The binder covered a largely polar surface of a thioredoxin domain-containing protein from Pseudomonas, made of several loops and the helices that border them. The binder itself was a 64-residue miniprotein that laid two helices across this patch.

Target sequence: MGPMFIRQVNRMEALSMSVLTVTDSTFQKNVIEASNQRLVVVEFSTKVKVNNRGEDNASARMDTIFNALEEKYAGKVSLVRVEIKLDSDLEDSSNPVTSTQYQINHGPTMVFFKAGARAREDLVGQQTKERMTQILDELLPAS

Starting binder sequence: MSESGEERRRRELRERLYRELEALYEAVLGAIRERYAGEPGPAEEAIDRLDDIDVAAEEAIDAI

In silico complex, binder last:
Amino acid sequence: MGPMFIRQVNRMEALSMSVLTVTDSTFQKNVIEASNQRLVVVEFSTKVKVNNRGEDNASARMDTIFNALEEKYAGKVSLVRVEIKLDSDLEDSSNPVTSTQYQINHGPTMVFFKAGARAREDLVGQQTKERMTQILDELLPAS
Amino acid sequence: MSESGEERRRRELRERLYRELEALYEAVLGAIRERYAGEPGPAEEAIDRLDDIDVAAEEAIDAI
């Protein structure tokens, strides 16, 4: 992995406008404990971003939507990202403890936390911004 | 903001259809993985198609 690959990651972080990357070592603090203060939504997103047709895959498409949602719900919902690997990759495991604990086997998968526990059923696969907005509004206190 | 009765009925319909779509997606994903166990190329191709169909269906539901 050369410097160009690292540079691409940094550009994506700037475009993400502060979607926090969470790992196995920070999940307790940044998801479980944080969910005592406000709703936390975790996007489990694949490291690979391109499908077999050379197009953005479902995780890449959801990353863009999740970044926009983070801006929209800043201060109300904590939106974070955990990197995962597809299927039976034996060389590198991205966050194997967390993905195994929550039985994540497909990216993207969104998991919703309140008070250290799942607040609703997981969403498997890309979701539209419209669907996510409806769900988030239902999970937030009435304003 | 209170919802009108018709807005609530449409939202409830959309919510039901999203849940049905989610269940179908997971069922088809599981079937693809079982059918193509040990054949990652064909499995990934089928999953790519499923993902496209899923997004298109969700966009249609959004419009209700």

The binder's first helix ran from the target's E138 and R131 past V124 to N105 and H106. Its second ran from the target loop bearing N51, N52 and R53 toward Q126, T128 and E130. All structures and binding effects described here were computed from modelled interfaces, and none was measured.

## Candidate 1

Carrying R33K, E44Y and D51L, the binder was predicted to attach far less firmly than the starting design. R33 had hydrogen-bonded to the target's H106 and N105 backbone, E44 had grazed target N52, and D51 had rested on target A58. The variant could not be placed reliably. The shorter lysine may have missed arginine's hydrogen bonds, but the swaps could not be judged separately.

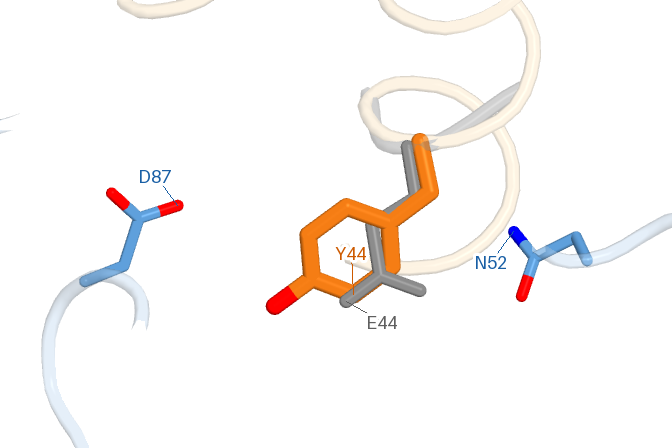
E44Y laid onto the earlier pose, with the old side chain gray, the new one orange and target N52 and D87 blue. Dashes in these pictures mark polar contacts in a single prediction; the text follows the consensus of the predictions, so the two can differ.

## Candidate 2

Within the binder, R19Q, Y25H and D48R sharply decreased predicted affinity. R19 had formed a salt bridge with target E121, Y25 had covered target H106, V124 and G125, and D48 had engaged target N51 and N52. No dependable pose emerged. Plausibly, histidine covered less surface than tyrosine, and the new arginine was unwelcome near the target's R53.

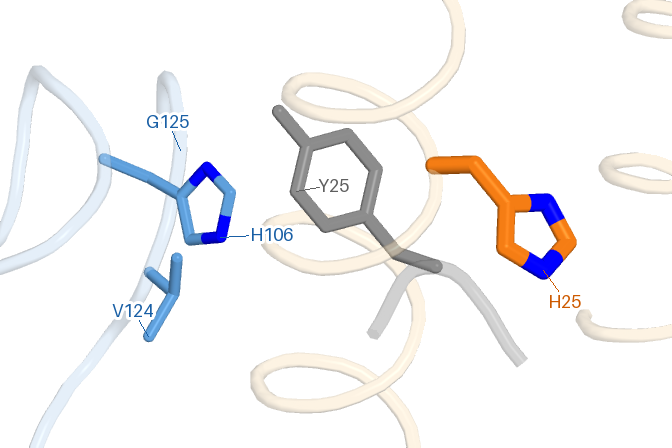
Y25H with target H106, V124 and G125.

## Candidate 3

Introducing D48W, R49H and D51E greatly lowered computed affinity. D48 had hydrogen-bonded to the target's N52 backbone, R49 had skimmed target R53, and D51 had lain against target A58. Tryptophan may have been too bulky for that polar loop, although the variant's placement was too uncertain to tell.

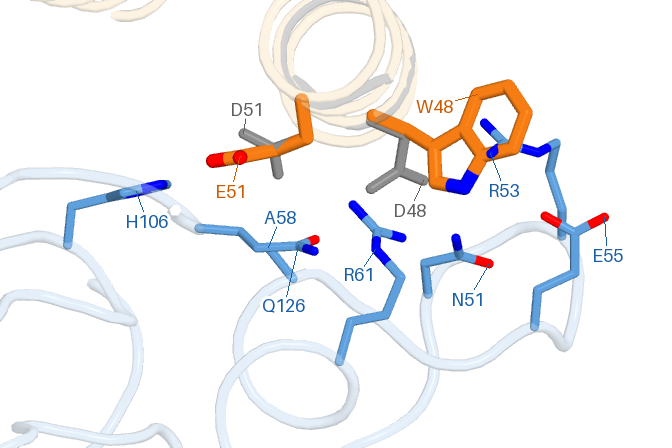
D51E and D48W overlaid on the earlier pose, near target N51, R53, A58 and R61.

## Candidate 4

When E22F and E45R were made, the binder was expected to bind much worse. E22 had paired with the target's R131, while E45 had only brushed target N52. The new contacts could not be established, but phenylalanine cannot form a salt bridge, and that loss probably contributed.

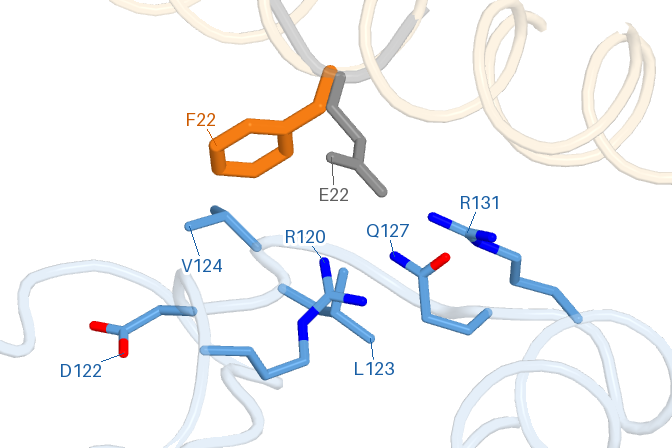
E22F superposed on the earlier pose, with target L123, V124 and R131.

## Candidate 5

With E26R alone, the binder ranked far below the running best, still the starting design, in predicted binding. E26 had leaned on the target's V124, and the arginine variant found no convincing pose. One possibility was a crowding of positive charge, since the binder's R19, two turns away, already sat close to target R120.

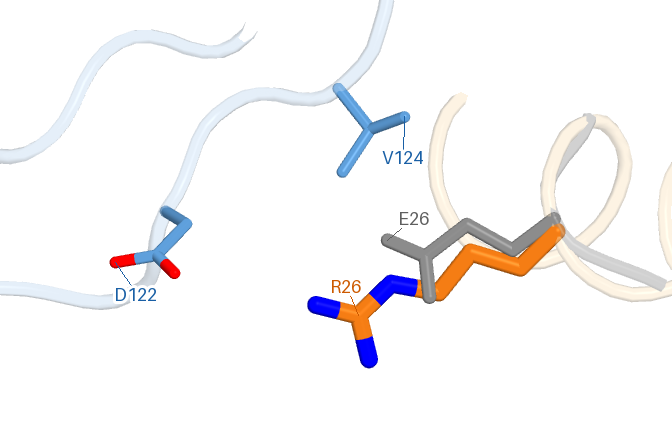
E26R laid onto the earlier pose, beside target D122 and V124.

## Candidate 6

Carrying L29N, E58H and D62K, the binder was modelled as holding on far more weakly. L29 had packed against target H106, E58 against target Q127, T128 and R131, and both E58 and D62 had hydrogen-bonded to target T128. The swaps altered a nonpolar contact and a polar cluster at once, and without a trustworthy pose their costs could not be separated.

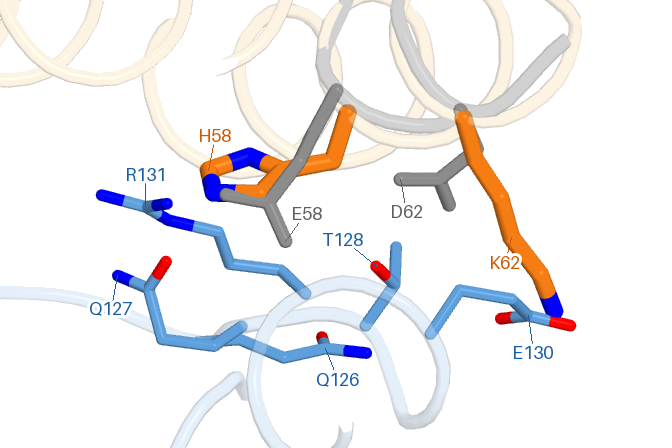
E58H and D62K overlaid on the earlier pose, with target Q127, T128, E130 and R131.

## Candidate 7

The Y25I and D62E swaps cut predicted affinity steeply. Y25 had hydrogen-bonded to the target's H106, and D62 to its T128. The variant's position was unresolved. Isoleucine lacks both the ring and the hydroxyl of tyrosine, which made it the likelier culprit, though a longer acid might also have overshot the threonine.

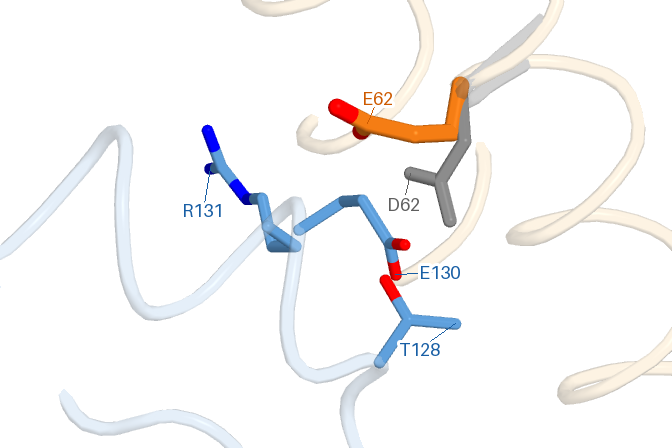
D62E superposed on the earlier pose, near target T128, E130 and R131.

## Candidate 8

Introducing I47A, D51E and D52K left computed affinity much lower. I47 had lightly touched target H106, D51 had met target A58, and D52 had formed a salt bridge with target R53. No credible complex was obtained. Putting lysine opposite that arginine would be expected to turn attraction into repulsion.

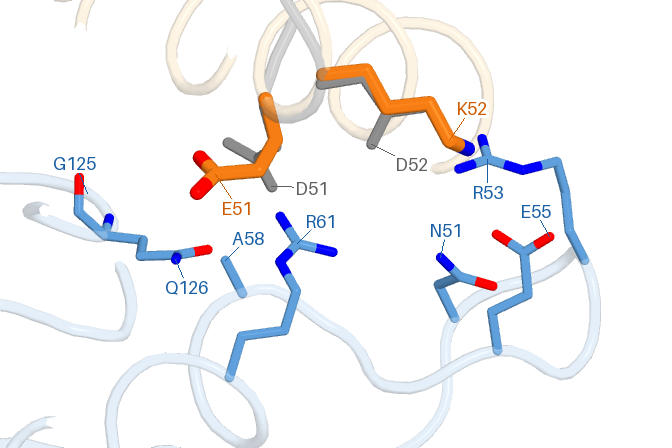
D51E and D52K laid onto the earlier pose, with target R53, A58 and R61.

## Candidate 9

Once I47M was made, the binder was predicted to bind far better, and this candidate became the running best. Both isoleucine and methionine, on the second helix, only grazed the target's H106, so the contacts did not explain the gain. Methionine is more flexible and generally suits a helix better than beta-branched isoleucine, which may have helped the binder settle.

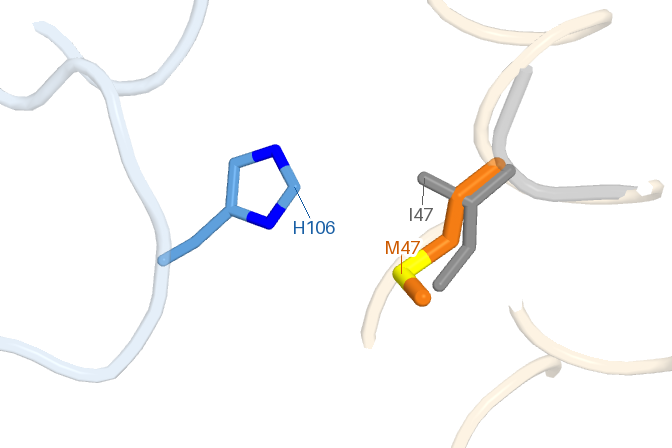
I47M beside target H106.

## Candidate 10

With E22F, E45Y and D48E, predicted binding fell far below that of the new running best. There, E22 had contacted target L123 and bridged to target R131, E45 had skimmed target N52, and D48 had bonded to the same asparagine's backbone. The variant could not be positioned with confidence. As in candidate 4, the lost salt bridge was a reasonable suspect.

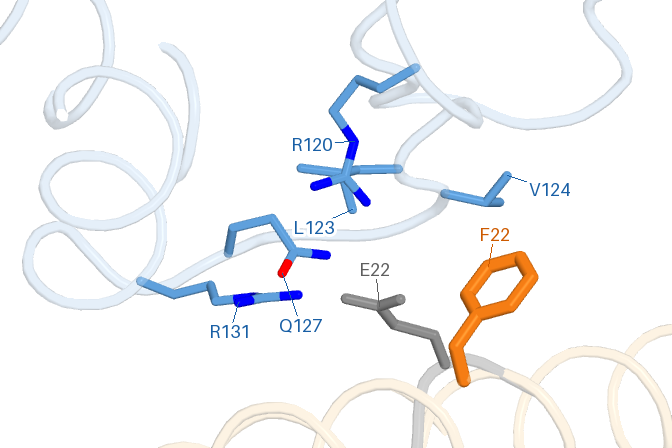
E22F overlaid on the earlier pose, among target R120, L123, V124 and R131.

## Candidate 11

Carrying only D54Y, the binder was expected to attach much less firmly. D54, on the second helix, had made just a glancing contact with target Q126, too little to explain the drop, and the variant gave no reliable pose. There may simply have been no room for an aromatic ring beside that loop.

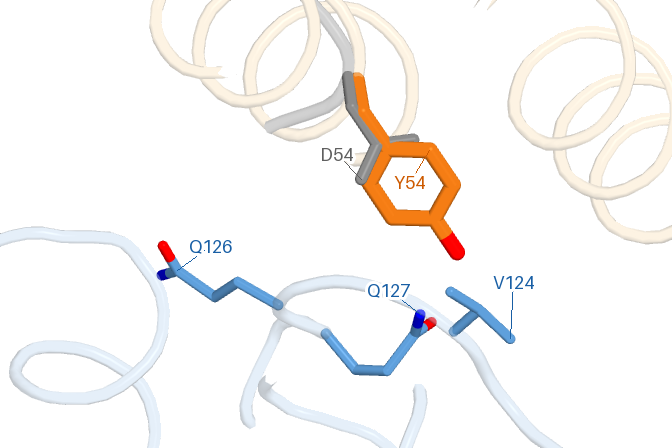
D54Y superposed on the earlier pose, with target V124, Q126 and Q127.

## Candidate 12

Together, E26R and R33K greatly decreased the binder's modelled affinity. E26 had rested on target V124, and R33 had hydrogen-bonded to the target's N105 backbone and H106. Where their replacements sat remained uncertain. Because E26R had already been costly alone, the loss could not be pinned on the lysine.

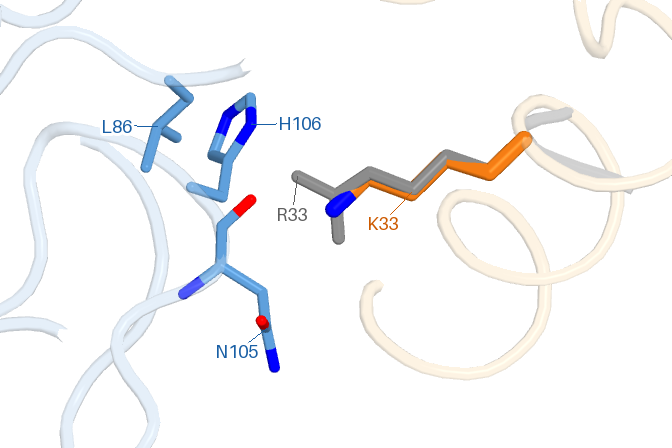
R33K laid onto the earlier pose, near target L86, N105 and H106.

## Candidate 13

Introducing R19K and R49E left predicted affinity about unchanged, and neither swap was kept. In the running best R19 no longer had a consistent partner on the target, and lysine found none either. E49 brushed target R53 just as R49 had. Reversing the charge might have helped beside an arginine, but the contact was apparently too marginal to matter.

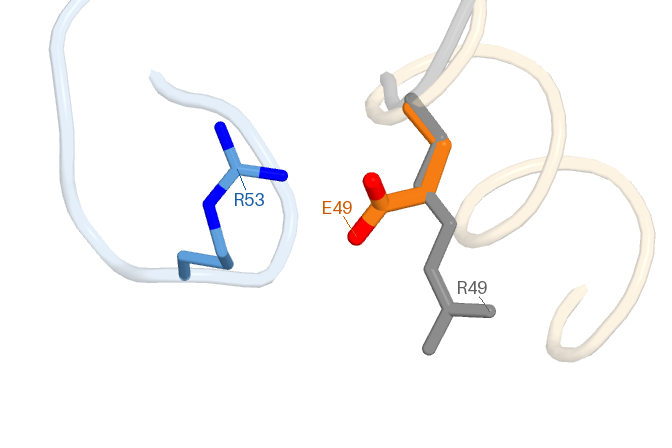
R49E beside target R53.

## Candidate 14

When M47I, D52A and E58Q were made, the binder was computed to bind far worse. I47 made no lasting contact, and A52 gave up the salt bridge to target R53. Q58 hydrogen-bonded to the target's Q127 and Q126 backbone, where E58 had held T128. The whole pose shifted, taking binder E15 and E22 off target R131 and binder E26 off target V124. Undoing the helpful methionine and removing an ion pair could both have contributed.

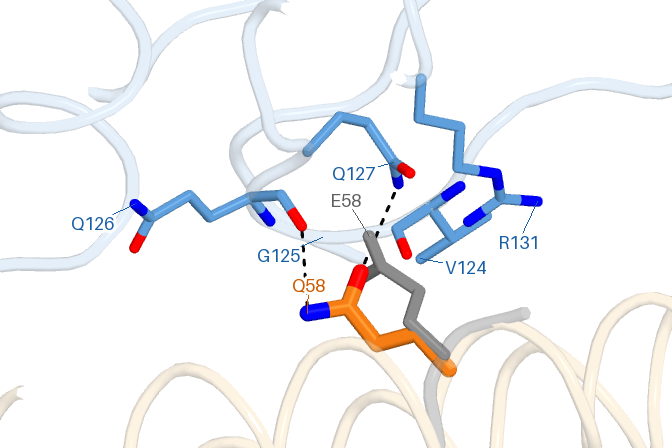
E58Q with the old binder laid onto the new pose, showing target V124, Q126, Q127 and R131.

## Candidate 15

With E20A and E58Q, the binder ranked above the running best in predicted binding and replaced it. Binder position 20 had no persistent target contact before or after. Q58 kept the packing against target Q127 and T128 and the bond to the T128 backbone. It let go of R131 and the bond to the threonine's side chain, but gained a hydrogen bond to the target's Q126 backbone.

An amide can donate to a backbone carbonyl as a carboxylate cannot, which may explain the gain, though alanine could also have steadied the first helix. The result suggested that glutamine was not by itself the trouble in candidate 14.

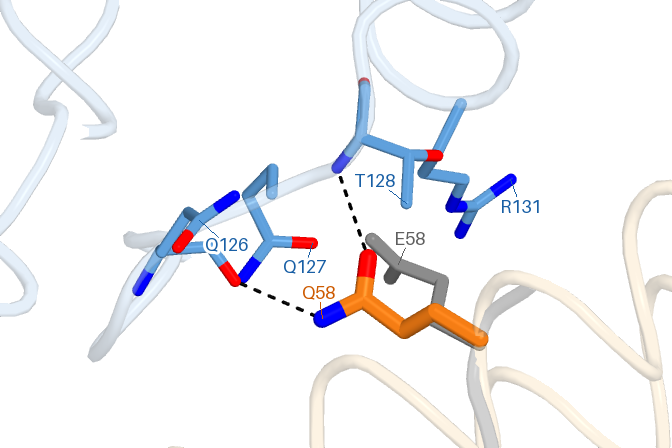
E58Q with target Q126, Q127, T128 and R131.

## Candidate 16

Carrying E26P, the binder was predicted to attach about as firmly, and the running best stood. Proline lost the contact with target V124. Elsewhere, binder E22 settled against target L123, while binder D62 stopped packing against target T128 and came near the like-charged E130. The tolerance was surprising for a proline within a helix, and implied that glutamate had contributed little here.

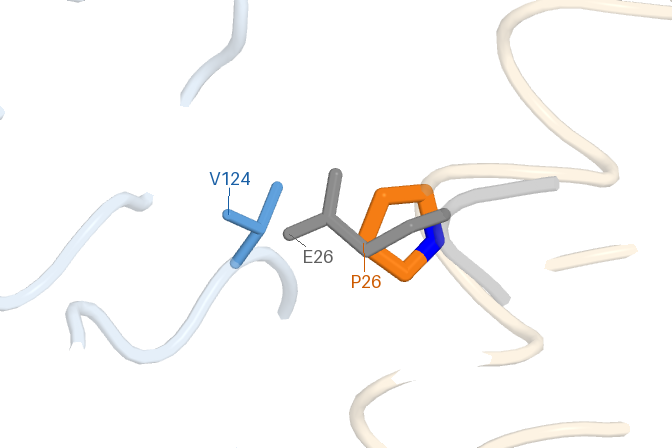
E26P beside target V124.

## Candidate 17

Within the binder, R19T, E26R and E45D increased predicted affinity, and all were carried forward. T19, like R19, had no regular target partner. R26 kept the packing against target V124 and added a salt bridge to E121 and a hydrogen bond to the D122 backbone. D45 packed against and hydrogen-bonded to target N52, which E45 had scarcely reached. Nearby, the binder's G41 backbone also bonded to N52, and binder D48 gained a hydrogen bond to target N51 and a salt bridge to target R53.

E26R had fared badly in candidates 5 and 12, both of which retained R19. Removing that arginine may have made another tolerable, but other positions differed too, and no single swap could be credited.

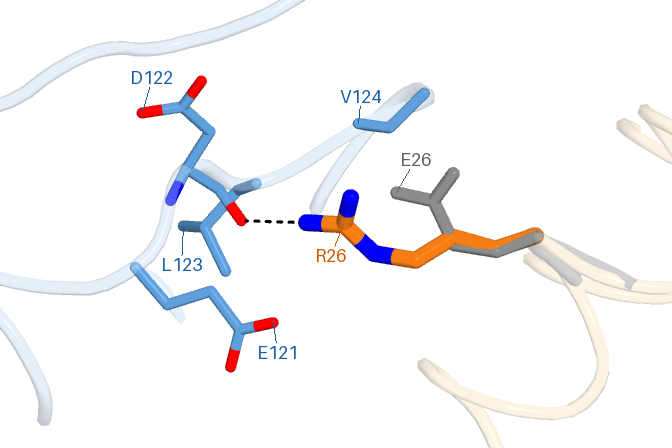
E26R with target E121, D122, L123 and V124.

## Candidate 18

Introducing R14M, E22L and R33N reduced computed affinity drastically. R14 had only skimmed target Q134, but E22 had paired with target R131, and R33 had bonded to both the backbone and side chain of target N105. No well-defined pose remained. Leucine cannot supply the charge, and asparagine probably lacked arginine's reach.

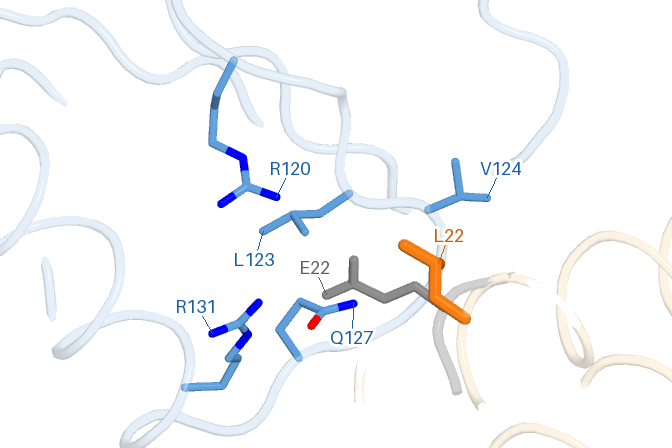
E22L overlaid on the earlier pose, near target L123, V124 and R131.

## Candidate 19

When Y18F, E44Y and Q58M were made, the binder was expected to bind worse, and the swaps were dropped. F18 lay against target R131 as tyrosine had. Y44 turned a glancing contact into packing against target N51 and L90 and a hydrogen bond to N57. M58 still rested on target Q127 and T128 but lost glutamine's bonds to the backbone. Hydrogen bonds from binder R33 to the target's N105 side chain and from binder G41 to target N52 also disappeared. The new contacts apparently did not repay these polar losses.

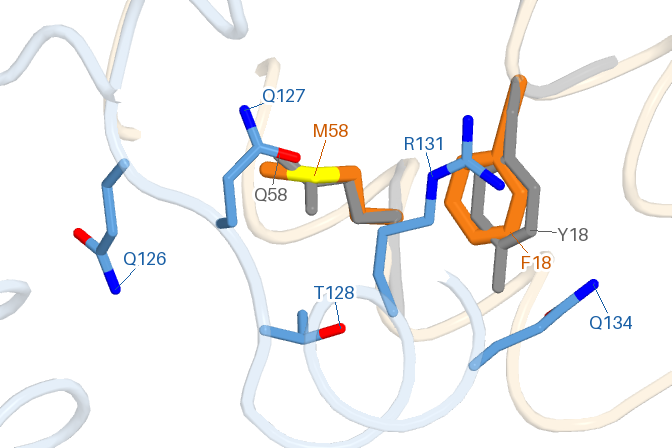
Q58M and Y18F with target Q126, Q127, T128, R131 and Q134.

## What this target wants from a binder

The best design overall was candidate 17, which differed from the start by R19T, E20A, E26R, E45D, I47M and E58Q. It was predicted to bind far better than the starting design, and its interface was modelled with confidence.

Final binder sequence: MSESGEERRRRELRERLYTALEALYRAVLGAIRERYAGEPGPAEDAMDRLDDIDVAAQEAIDAI

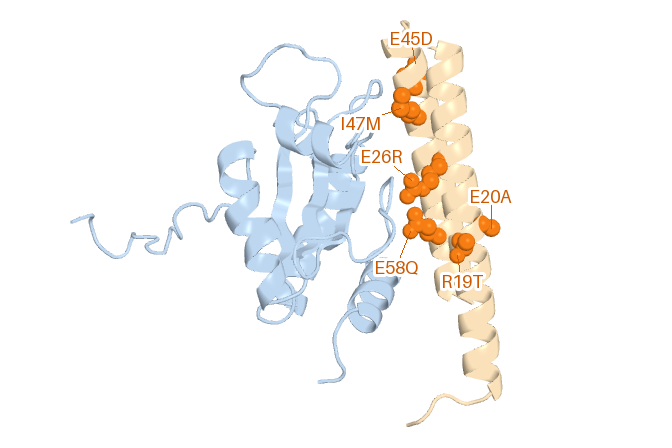
The whole final complex, with the target pale blue, the binder pale orange and the side chains that differ from the start as orange spheres.

On the binder's first helix, the predictions favored acids at 15 and 22 facing target R131, with an aromatic ring at 18 against the same arginine. They also favored keeping tyrosine at 25 over target V124 and G125, leucine at 29 against target H106, and arginine at 33 reaching target N105. Arginine at 26 paired with target E121, but was favored only in a design that also carried T19, A20, D45 and Q58.

On the second helix, they favored aspartates at 45, 48 and 52 for the target's N51, N52, R53 and R61, glutamine at 58 for the backbone of target Q126 and T128, and aspartate at 62 for the T128 side chain. Methionine at 47 was the only gain traced to a single swap, although it hardly touched the target. Most other preferences rested on grouped swaps or modelled contacts and were less certain.

The predictions disfavored tyrosine at binder position 54, along with candidates that made 22 or 58 hydrophobic, shortened 25 or 33, enlarged 48 or 51, or removed the acid at 52. Overall, they favored matched charges and hydrogen bonds to the target's exposed loops over added bulk.